Computational notebook: a 66-residue minibinder against an iron ABC transporter ATP-binding protein

The target is an iron ABC transporter ATP-binding protein from Clostridium, possibly one domain of it; proteins of this family use ATP to power transport across a membrane.

Target sequence: MNFFSLKNIYYKNRDNEILKGLNIDFERGQFYVIVGPNGSGKTTLLKTIIKNIIPSKGSIELEGENLKNLKAKHLASRISYVPQNTNIELEFTCYDLVMMARNHKLRAFQSEGKEDKDIVINAMKKMEVLQLKDKTVTEISGGEKQRVILARAIAQETSSIILDEPISNLDLKHQILVMEHLKKLREEGKTIVTVLHDLNFALNYANYGILVSNGNVFSKGKIEDVITPKNIKEVYGVESEIIERNNKSFIIY

Starting binder sequence: ETLKERILEELARQLGMEKEELEELLEENGVDLDDVVEGAIYFFLFNSEDFLAFFRDFIREPRARR

Every structure, contact and binding effect described here is computed, not measured, and whether any of these designs really binds is unknown.

The site on the target combines greasy and charged surface. Leu75, Ala76, Ile79 and Tyr81 form an apolar pocket, with Lys73 nearby. Met99 and Met100 lie on a neighbouring helix that also carries Asp96 and Asn103. Two loops complete the site, one running through Leu90, Glu91 and Phe92, the other from Leu106 to Glu112. The binder meets this surface mainly with helix 1 and helix 3, helped by the start of helix 4. Each mutant is compared with the reference, the best design so far, which at first is the starting binder.

The first mutant carries p.Leu3Ser and p.Glu10Asn, both on helix 1. In the reference, Leu3 lies against the target's Asp96, Met99 and Met100, and its backbone hydrogen-bonds to Glu112. Glu10 touches Leu90, Glu91 and Phe92 and hydrogen-bonds to the backbone of Glu91. The pair is predicted to be deleterious, so the reference stays. Ser3 keeps only a faint contact with Glu112, while Asn10 retains its hydrogen bond but loses Leu90. Serine is probably too small and polar for the methionines, though the two changes are not separated.

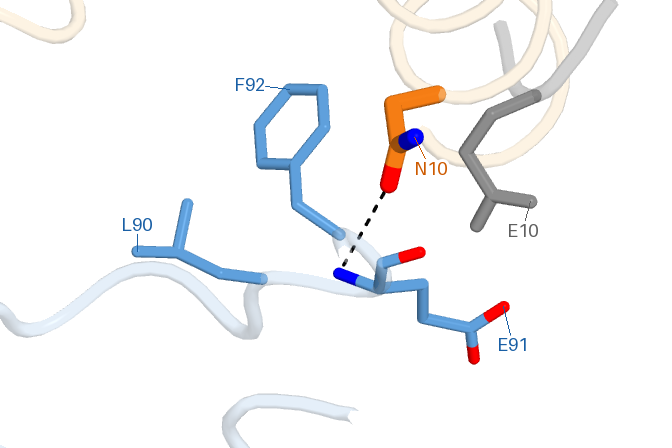
Close-up of p.Glu10Asn with the target's Leu90, Glu91 and Phe92; the old side chain is gray, the new one orange and the target's residues blue. Here and below, any dashes link polar atoms that lie close in one sampled model; some don't hold up in repeat predictions, and the text doesn't count them.

The second mutant makes a single change at the same helix 1 position, p.Glu10Val, replacing the acid that sits over the target's Leu90, Glu91 and Phe92. It is predicted to boost binding and becomes the new reference. Val10 still touches all three residues, without the hydrogen bond to Glu91. A likely reason is that valine offers an apolar surface to Leu90 and Phe92 and removes a negative charge from beside Glu91.

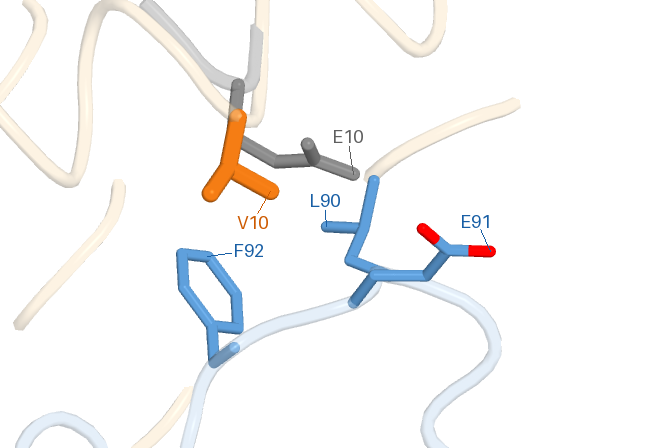
Close-up of p.Glu10Val with the target's Leu90, Glu91 and Phe92.

Next come p.Ile7Tyr and p.Gln14Tyr, again on helix 1. Ile7 rests on the target's Phe92 and Met100, and Gln14 on Leu90. This mutant is expected to be a weaker binder, and the reference is kept. Tyr7 gains hydrogen bonds to the backbone of Asp96 and Met100, and Tyr14 gains one to Glu89. Elsewhere, Leu3 loses its backbone hydrogen bond to Glu112 and Thr2 its contact with Ser111. Perhaps the bulkier rings disturb the neighbouring contacts, at a cost the new bonds do not repay.

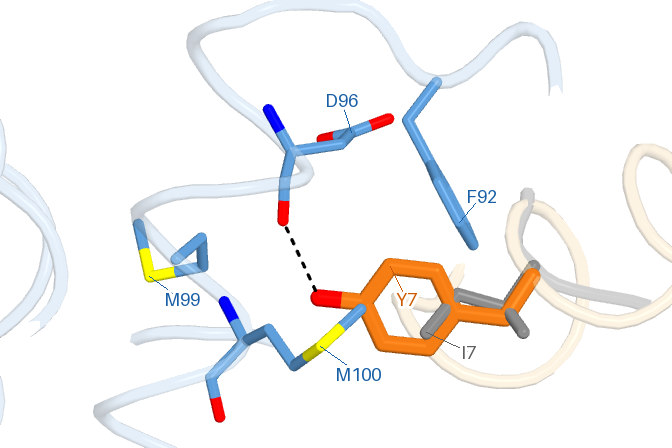
Close-up of p.Ile7Tyr with the target's Phe92, Asp96, Met99 and Met100.

The fourth mutant combines p.Leu3Ile, p.Arg6Lys, p.Asp34Ser and p.Glu49Phe. Leu3 touches the target's Asp96 and Met99, Arg6 forms salt bridges with Asp96 and Glu112, Asp34 at the start of helix 3 meets Phe109, and Glu49 on helix 4 has no steady contact. Binding is predicted to diminish, and the reference does not change. Ile3 actually gains contacts with Met100 and Glu112, but Lys6 keeps only the Asp96 salt bridge, Ser34 loses Phe109, and Phe49 finds no partner. The lost charge pairing with Glu112 may contribute; four changes together leave the cause open.

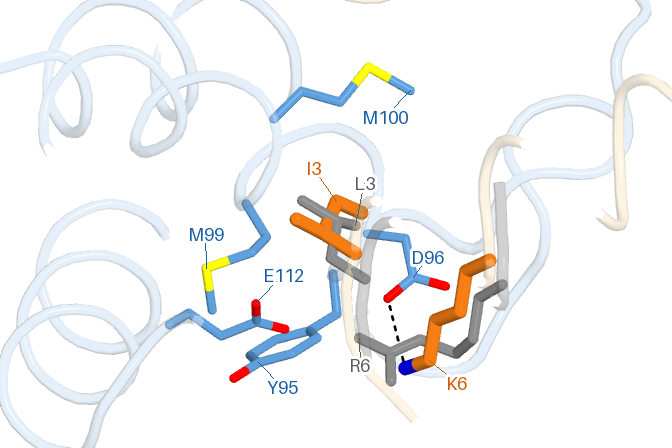
Close-up of p.Leu3Ile and p.Arg6Lys with the target's Tyr95, Asp96, Met99, Met100 and Glu112.

Two helix 3 changes follow, p.Asp34Tyr and p.Phe46Met. Phe46 fills the pocket of Leu75, Ala76, Ile79 and Tyr81, and its backbone hydrogen-bonds to the target's Asn52. The prediction is deleterious, and the reference remains in place. Tyr34 touches Ala108 as well as Phe109, whereas Met46 keeps the backbone bond but exchanges its four pocket contacts for one with Ile50. Losing the aromatic ring from the pocket is a plausible cause, although the changes were made together.

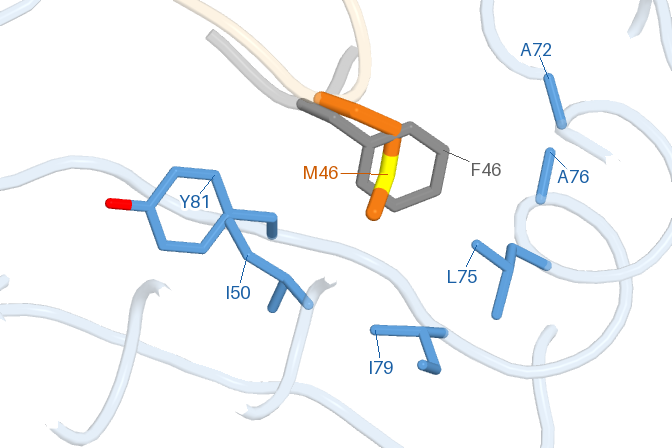
Close-up of p.Phe46Met with the target's Ile50, Ala72, Leu75, Ala76, Ile79 and Tyr81.

The sixth mutant has p.Leu11Lys on helix 1 and p.Glu49His on helix 4. Leu11 only grazes the target's Leu90, and Glu49 has no steady contact. Even so, the pair is predicted to be strongly deleterious, and the reference holds. Neither Lys11 nor His49 makes a steady contact, while Leu3 gains Met100. The contacts do not explain so large a loss.

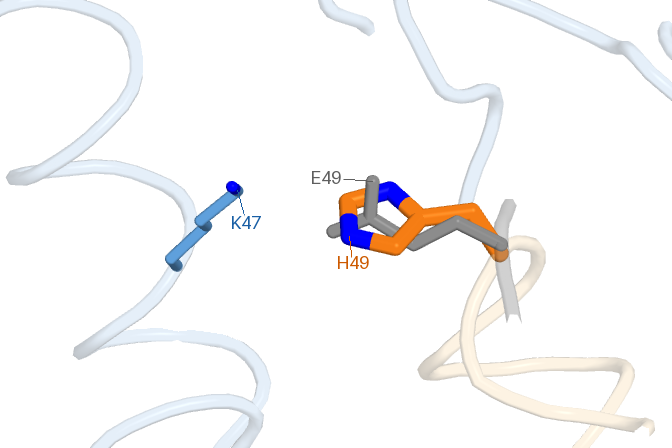
Close-up of p.Glu49His with the target's Lys47.

Position 46 returns in p.Phe46Arg, paired with p.Asn47Asp in the adjoining loop. Phe46 occupies the apolar pocket, and Asn47 hydrogen-bonds to the target's Asn52. This is expected to be a weaker binder, leaving the reference as it was. Arg46 retains only the backbone hydrogen bond to Asn52, and Asp47 has just a slight contact there. A charged arginine probably suits the greasy pocket poorly, but the share owed to Asp47 is unknown.

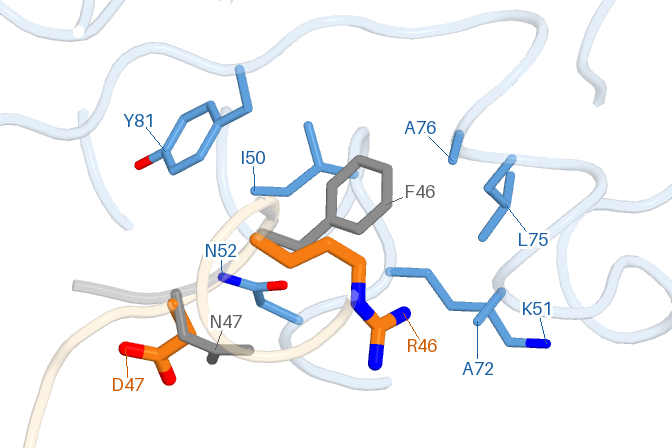
Close-up of p.Phe46Arg and p.Asn47Asp with the target's Ile50, Lys51, Asn52, Ala72, Leu75, Ala76 and Tyr81.

The eighth mutant pairs p.Arg13Tyr on helix 1 with p.Glu49Asn on helix 4. Arg13 is only loosely near the target's Glu91, and Glu49 is free of steady contact. The prediction is neutral, and the reference is retained. Neither new residue touches the target steadily, and Ser48 loses its contact with Pro83. With so little contact at either position beforehand, a small effect is unsurprising.

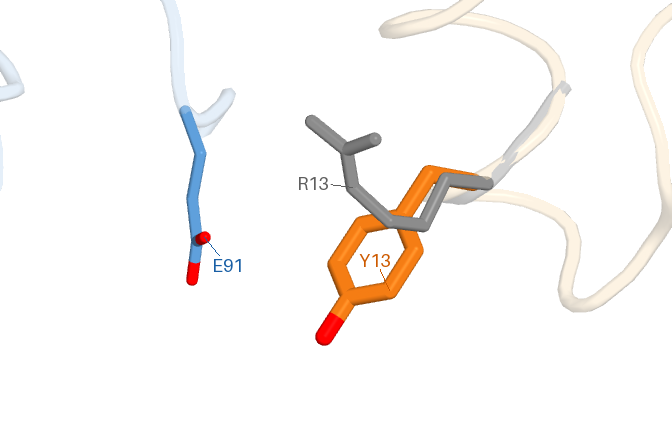
Close-up of p.Arg13Tyr with the target's Glu91.

Then p.Leu45Met on helix 3 is combined with p.Pro62Leu on helix 4. Leu45 touches the target's Arg152; Pro62 has no steady contact. The mutant is predicted to be beneficial and becomes the reference. Met45 moves to Met100, while Leu62 still touches nothing. Glu38 gains a salt bridge with Lys73, and Tyr42 gains His104. Methionine's flexible apolar chain may suit Met100, but the two changes cannot be credited separately.

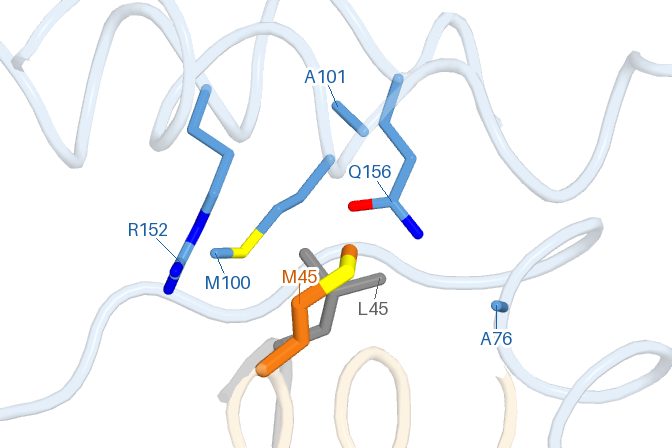
Close-up of p.Leu45Met with the target's Ala76, Met100, Ala101, Arg152 and Gln156.

The tenth mutant brings p.Glu23Gln on helix 2 and p.Asp34Ser on helix 3. In the current reference, neither residue has a steady target contact. No clear change in binding is predicted, so the reference carries on. Gln23 remains free, while Ser34 touches Ala108 and Phe109. Those added contacts seem to bring little.

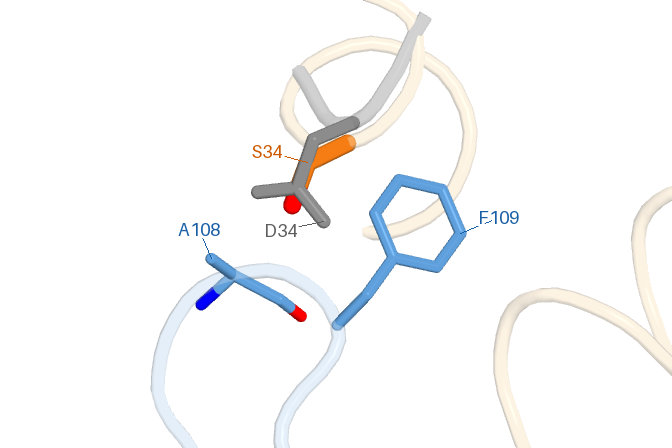
Close-up of p.Asp34Ser with the target's Ala108 and Phe109.

A single change, p.Tyr42Asp, tests the middle of helix 3. Tyr42 lies against the target's Ala72, Lys73, Ala76 and His104, with hydrogen bonds to Asn103 and the backbone of His104. The change is predicted to be deleterious, and the reference is not replaced. Asp42 keeps only a marginal contact with Ala72, and Asn47 loses its hydrogen bond to Asn52. Aspartate is likely too small to cover the surface that tyrosine covers, even with Lys73 nearby.

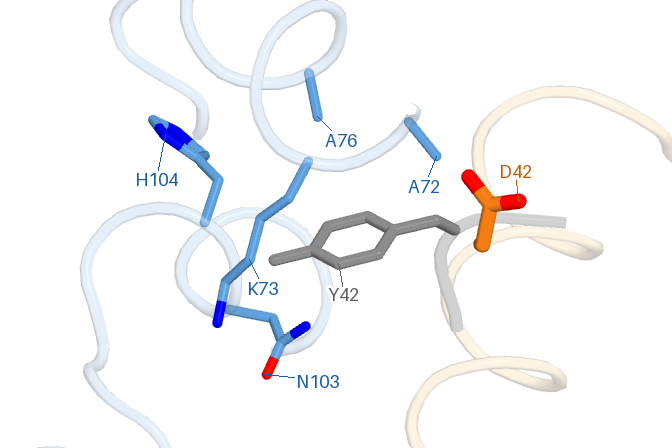
Close-up of p.Tyr42Asp with the target's Ala72, Lys73, Ala76, Asn103 and His104.

The twelfth mutant holds p.Ile7Met, p.Leu11Gln, p.Glu38Lys and p.Leu52Asp. Ile7 touches the target's Phe92 and Met100, Leu11 grazes Leu90, Glu38 on helix 3 pairs with Lys73 and hydrogen-bonds to Asn103, and Leu52 on helix 4 meets Glu89 and Leu90. A much weaker binder is expected, and the reference stands. Met7 loses Met100, Gln11 and Asp52 have no steady contact, and Lys38 loses the salt bridge while gaining a hydrogen bond to the backbone of Leu106. Placing lysine near Lys73 may hurt through like charge, but no change is isolated.

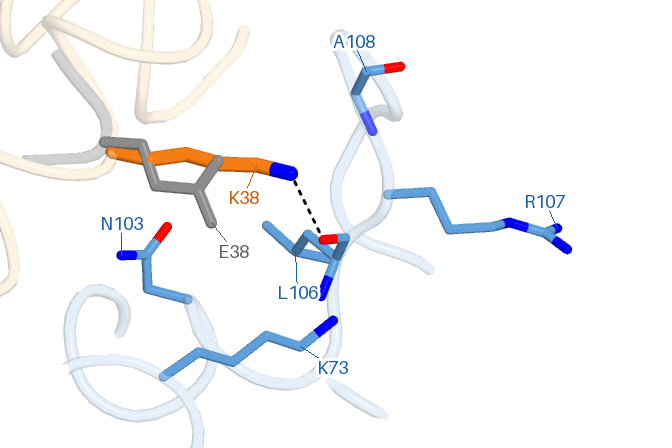
Close-up of p.Glu38Lys with the target's Lys73, Asn103, Leu106, Arg107 and Ala108.

Next are p.Leu3Trp, p.Glu38Gln, p.Met45Leu and p.Phe51Ile. Leu3 touches Asp96 and Met99, Glu38 pairs with Lys73, Met45 meets Met100, and Phe51 on helix 4 meets Leu90, all on the target. Predicted binding drops sharply, and the reference stays put. Trp3 reaches Met99, Met100, Asn103, Leu106 and Glu112, Leu45 touches Met100 and Arg152, and Ile51 keeps Leu90. Gln38 keeps its Asn103 bond but, being uncharged, loses the salt bridge. That loss may matter, yet it hardly accounts for the whole drop.

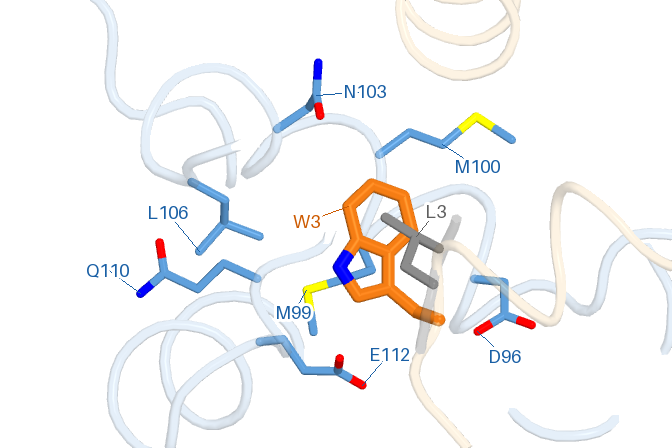
Close-up of p.Leu3Trp with the target's Asp96, Met99, Met100, Asn103, Leu106, Gln110 and Glu112.

The fourteenth mutant joins p.Leu3Met, p.Ile41Lys, p.Phe46Val and p.Phe51Leu. Besides the contacts of Leu3 and Phe51 already described, Ile41 on helix 3 touches the target's Met100 and Asn103, and Phe46 fills its pocket, now including Ile50. The set is predicted to be severely deleterious, and the reference persists. The model settles on no reliable placement, so new contacts cannot be read. A charged lysine near Met100 and a smaller side chain in the pocket are possible causes.

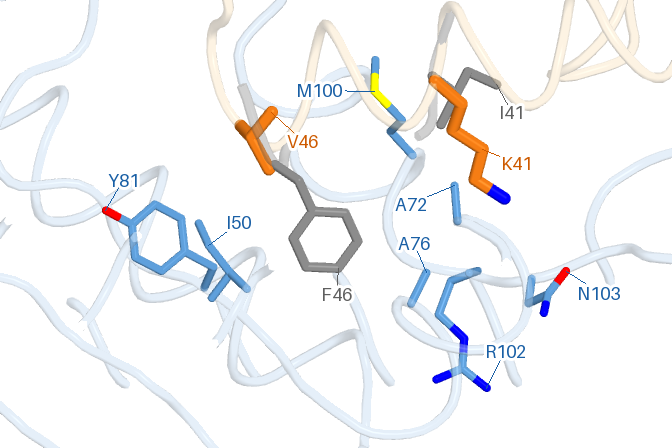
Close-up of p.Phe46Val and p.Ile41Lys with the target's Ile50, Ala72, Ala76, Tyr81, Met100, Arg102 and Asn103.

Four changes introduce positive charge in the next mutant: p.Leu3Lys, p.Gln14Arg, p.Glu38Arg and p.Phe46Arg. They replace the contacts of Leu3 with Asp96 and Met99, of Gln14 with Leu90, of Glu38 with Lys73 and Asn103, and of Phe46 with its pocket. Binding is predicted to fall heavily, and the reference is unchanged. Again the modelled placement is too uncertain to assign contacts. Charge in the apolar pocket and beside Lys73 is a reasonable suspicion, no more.

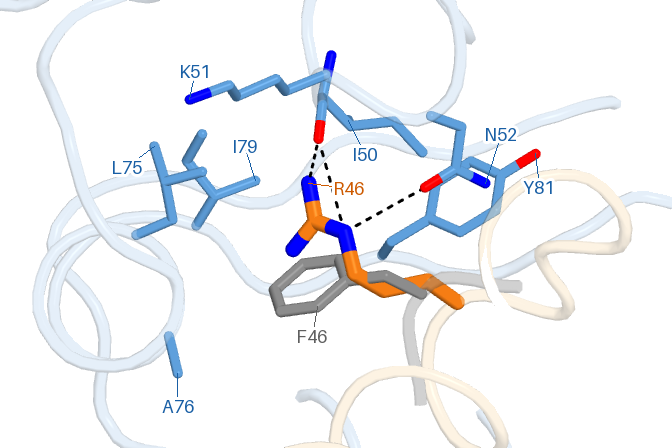
Close-up of p.Phe46Arg with the target's Ile50, Lys51, Asn52, Leu75, Ala76, Ile79 and Tyr81.

The sixteenth mutant pairs p.Ile7Gln with p.Tyr42Leu. Ile7 touches the target's Phe92 and Met100; Tyr42 covers Ala72, Lys73, Ala76 and His104 and hydrogen-bonds to Asn103 and the backbone of His104. Predicted binding is about level with the reference, which is kept. Gln7 holds Phe92 and gains a hydrogen bond to Asn103, while Leu42 keeps Ala72 and Lys73 but loses both hydrogen bonds. Leucine's apolar bulk may preserve enough of the contact at 42, though Gln7 could be compensating.

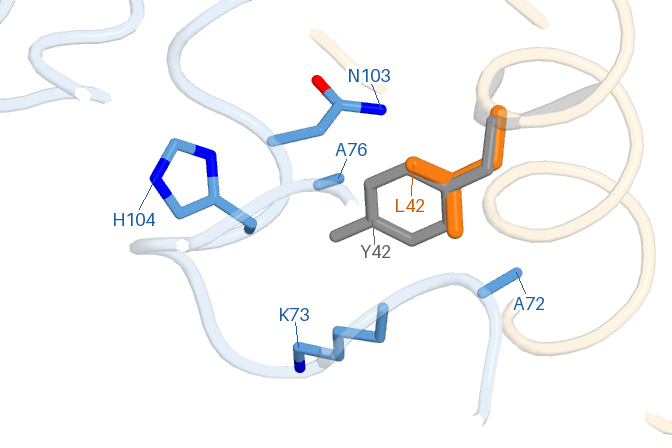
Close-up of p.Tyr42Leu with the target's Ala72, Lys73, Ala76, Asn103 and His104.

The following mutant combines p.Leu3Trp, p.Arg6Asn, p.Glu38His and p.Phe46Tyr. The residues replaced are Leu3 at Asp96 and Met99, Arg6 with its salt bridges to Asp96 and Glu112, Glu38 with its salt bridge to Lys73, and Phe46 in the pocket. It is expected to be a far weaker binder, and the reference survives. Tyr46 gains hydrogen bonds to Gln156 and the backbone of Ile79 but loses Ile50 and Leu75. Asn6 keeps one hydrogen bond to Asp96, His38 keeps Asn103, and Trp3 touches Met99, Asn103, Leu106 and Glu112. The loss of three salt bridges is a likely contributor.

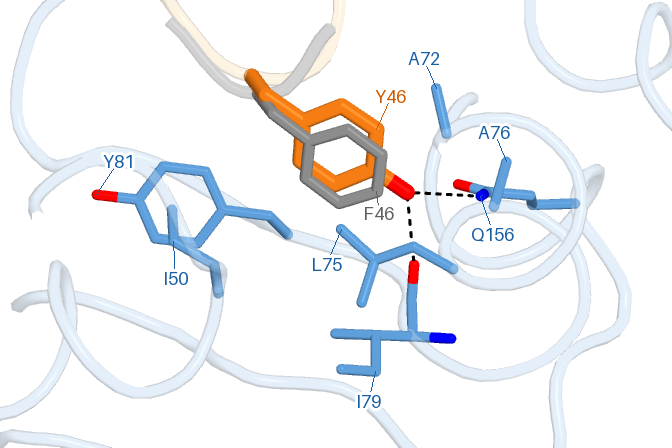
Close-up of p.Phe46Tyr with the target's Ile50, Ala72, Leu75, Ala76, Ile79, Tyr81 and Gln156.

The eighteenth mutant contains p.Leu3Phe, p.Leu33Pro, p.Ser48Pro and p.Leu52Gln. Leu3 touches the target's Asp96 and Met99, Leu33 at the start of helix 3 has no steady contact, Ser48 at the start of helix 4 lies loosely near Pro83 and Asn85, and Leu52 meets Glu89 and Leu90. The combination is predicted to be beneficial and becomes the reference. Phe3 adds Met100 and Leu106, Pro33 reaches Phe109, Pro48 sits firmly on Pro83, and Gln52 keeps Leu90. Glu38 loses its salt bridge with Lys73, and Tyr42 its hydrogen bond to Asn103. The extra apolar contact of Phe3 may help, but no single change can be credited.

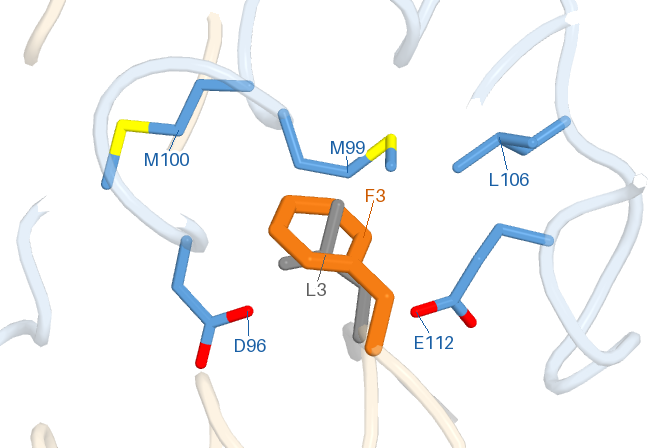
Close-up of p.Leu3Phe with the target's Asp96, Met99, Met100, Leu106 and Glu112.

This last mutant is the overall best, and it is predicted to be a far stronger binder than the starting design. It differs from the start by p.Leu3Phe, p.Glu10Val, p.Leu33Pro, p.Leu45Met, p.Ser48Pro, p.Leu52Gln and p.Pro62Leu.

Final binder sequence: ETFKERILEVLARQLGMEKEELEELLEENGVDPDDVVEGAIYFFMFNPEDFQAFFRDFIRELRARR

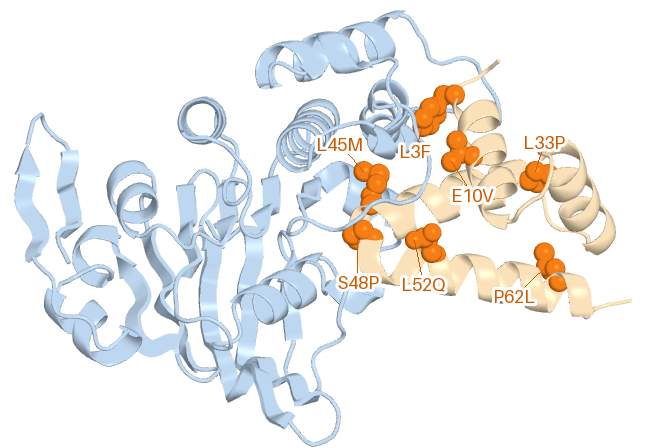
The whole final complex, with the target in pale blue, the binder in pale orange and the side chains that differ from the start as orange spheres.

Taken together, the predictions favor a binder that sets apolar side chains against this target's greasy patches and keeps charge for its charged rim. The clearest evidence comes from the two positions changed alone. Position 10 favors valine over glutamate beside Leu90, Glu91 and Phe92. Position 42 favors tyrosine over aspartate; leucine may also serve, although it was tried only alongside Gln7.

The other lessons come from combined changes and are less certain. Position 46 appears to want phenylalanine in the pocket of Leu75, Ala76, Ile79 and Tyr81: methionine, arginine, valine and tyrosine all appear only in weaker predicted mutants. Position 3 favors an apolar residue against Met99 and Met100. Phenylalanine is in the best design, but tryptophan occurs only in poor combinations, so more size is not a safe rule. Methionine at 45, beside Met100, and proline at 48, beside Pro83, also belong to the best design.

Arginine at 6 is worth keeping for its salt bridges with Asp96 and Glu112. Glutamate at 38 is the cautious choice near Lys73, since every replacement appears in a much weaker mutant, yet the best design does without that salt bridge. What to avoid is charge in the pocket at 46, small polar residues at 3 or 42 and, more tentatively, polar replacements of Leu11, whose importance the contacts do not explain. A new hydrogen bond is not enough by itself: at 7 and 46, tyrosine gains such bonds in mutants that are still predicted to bind less well.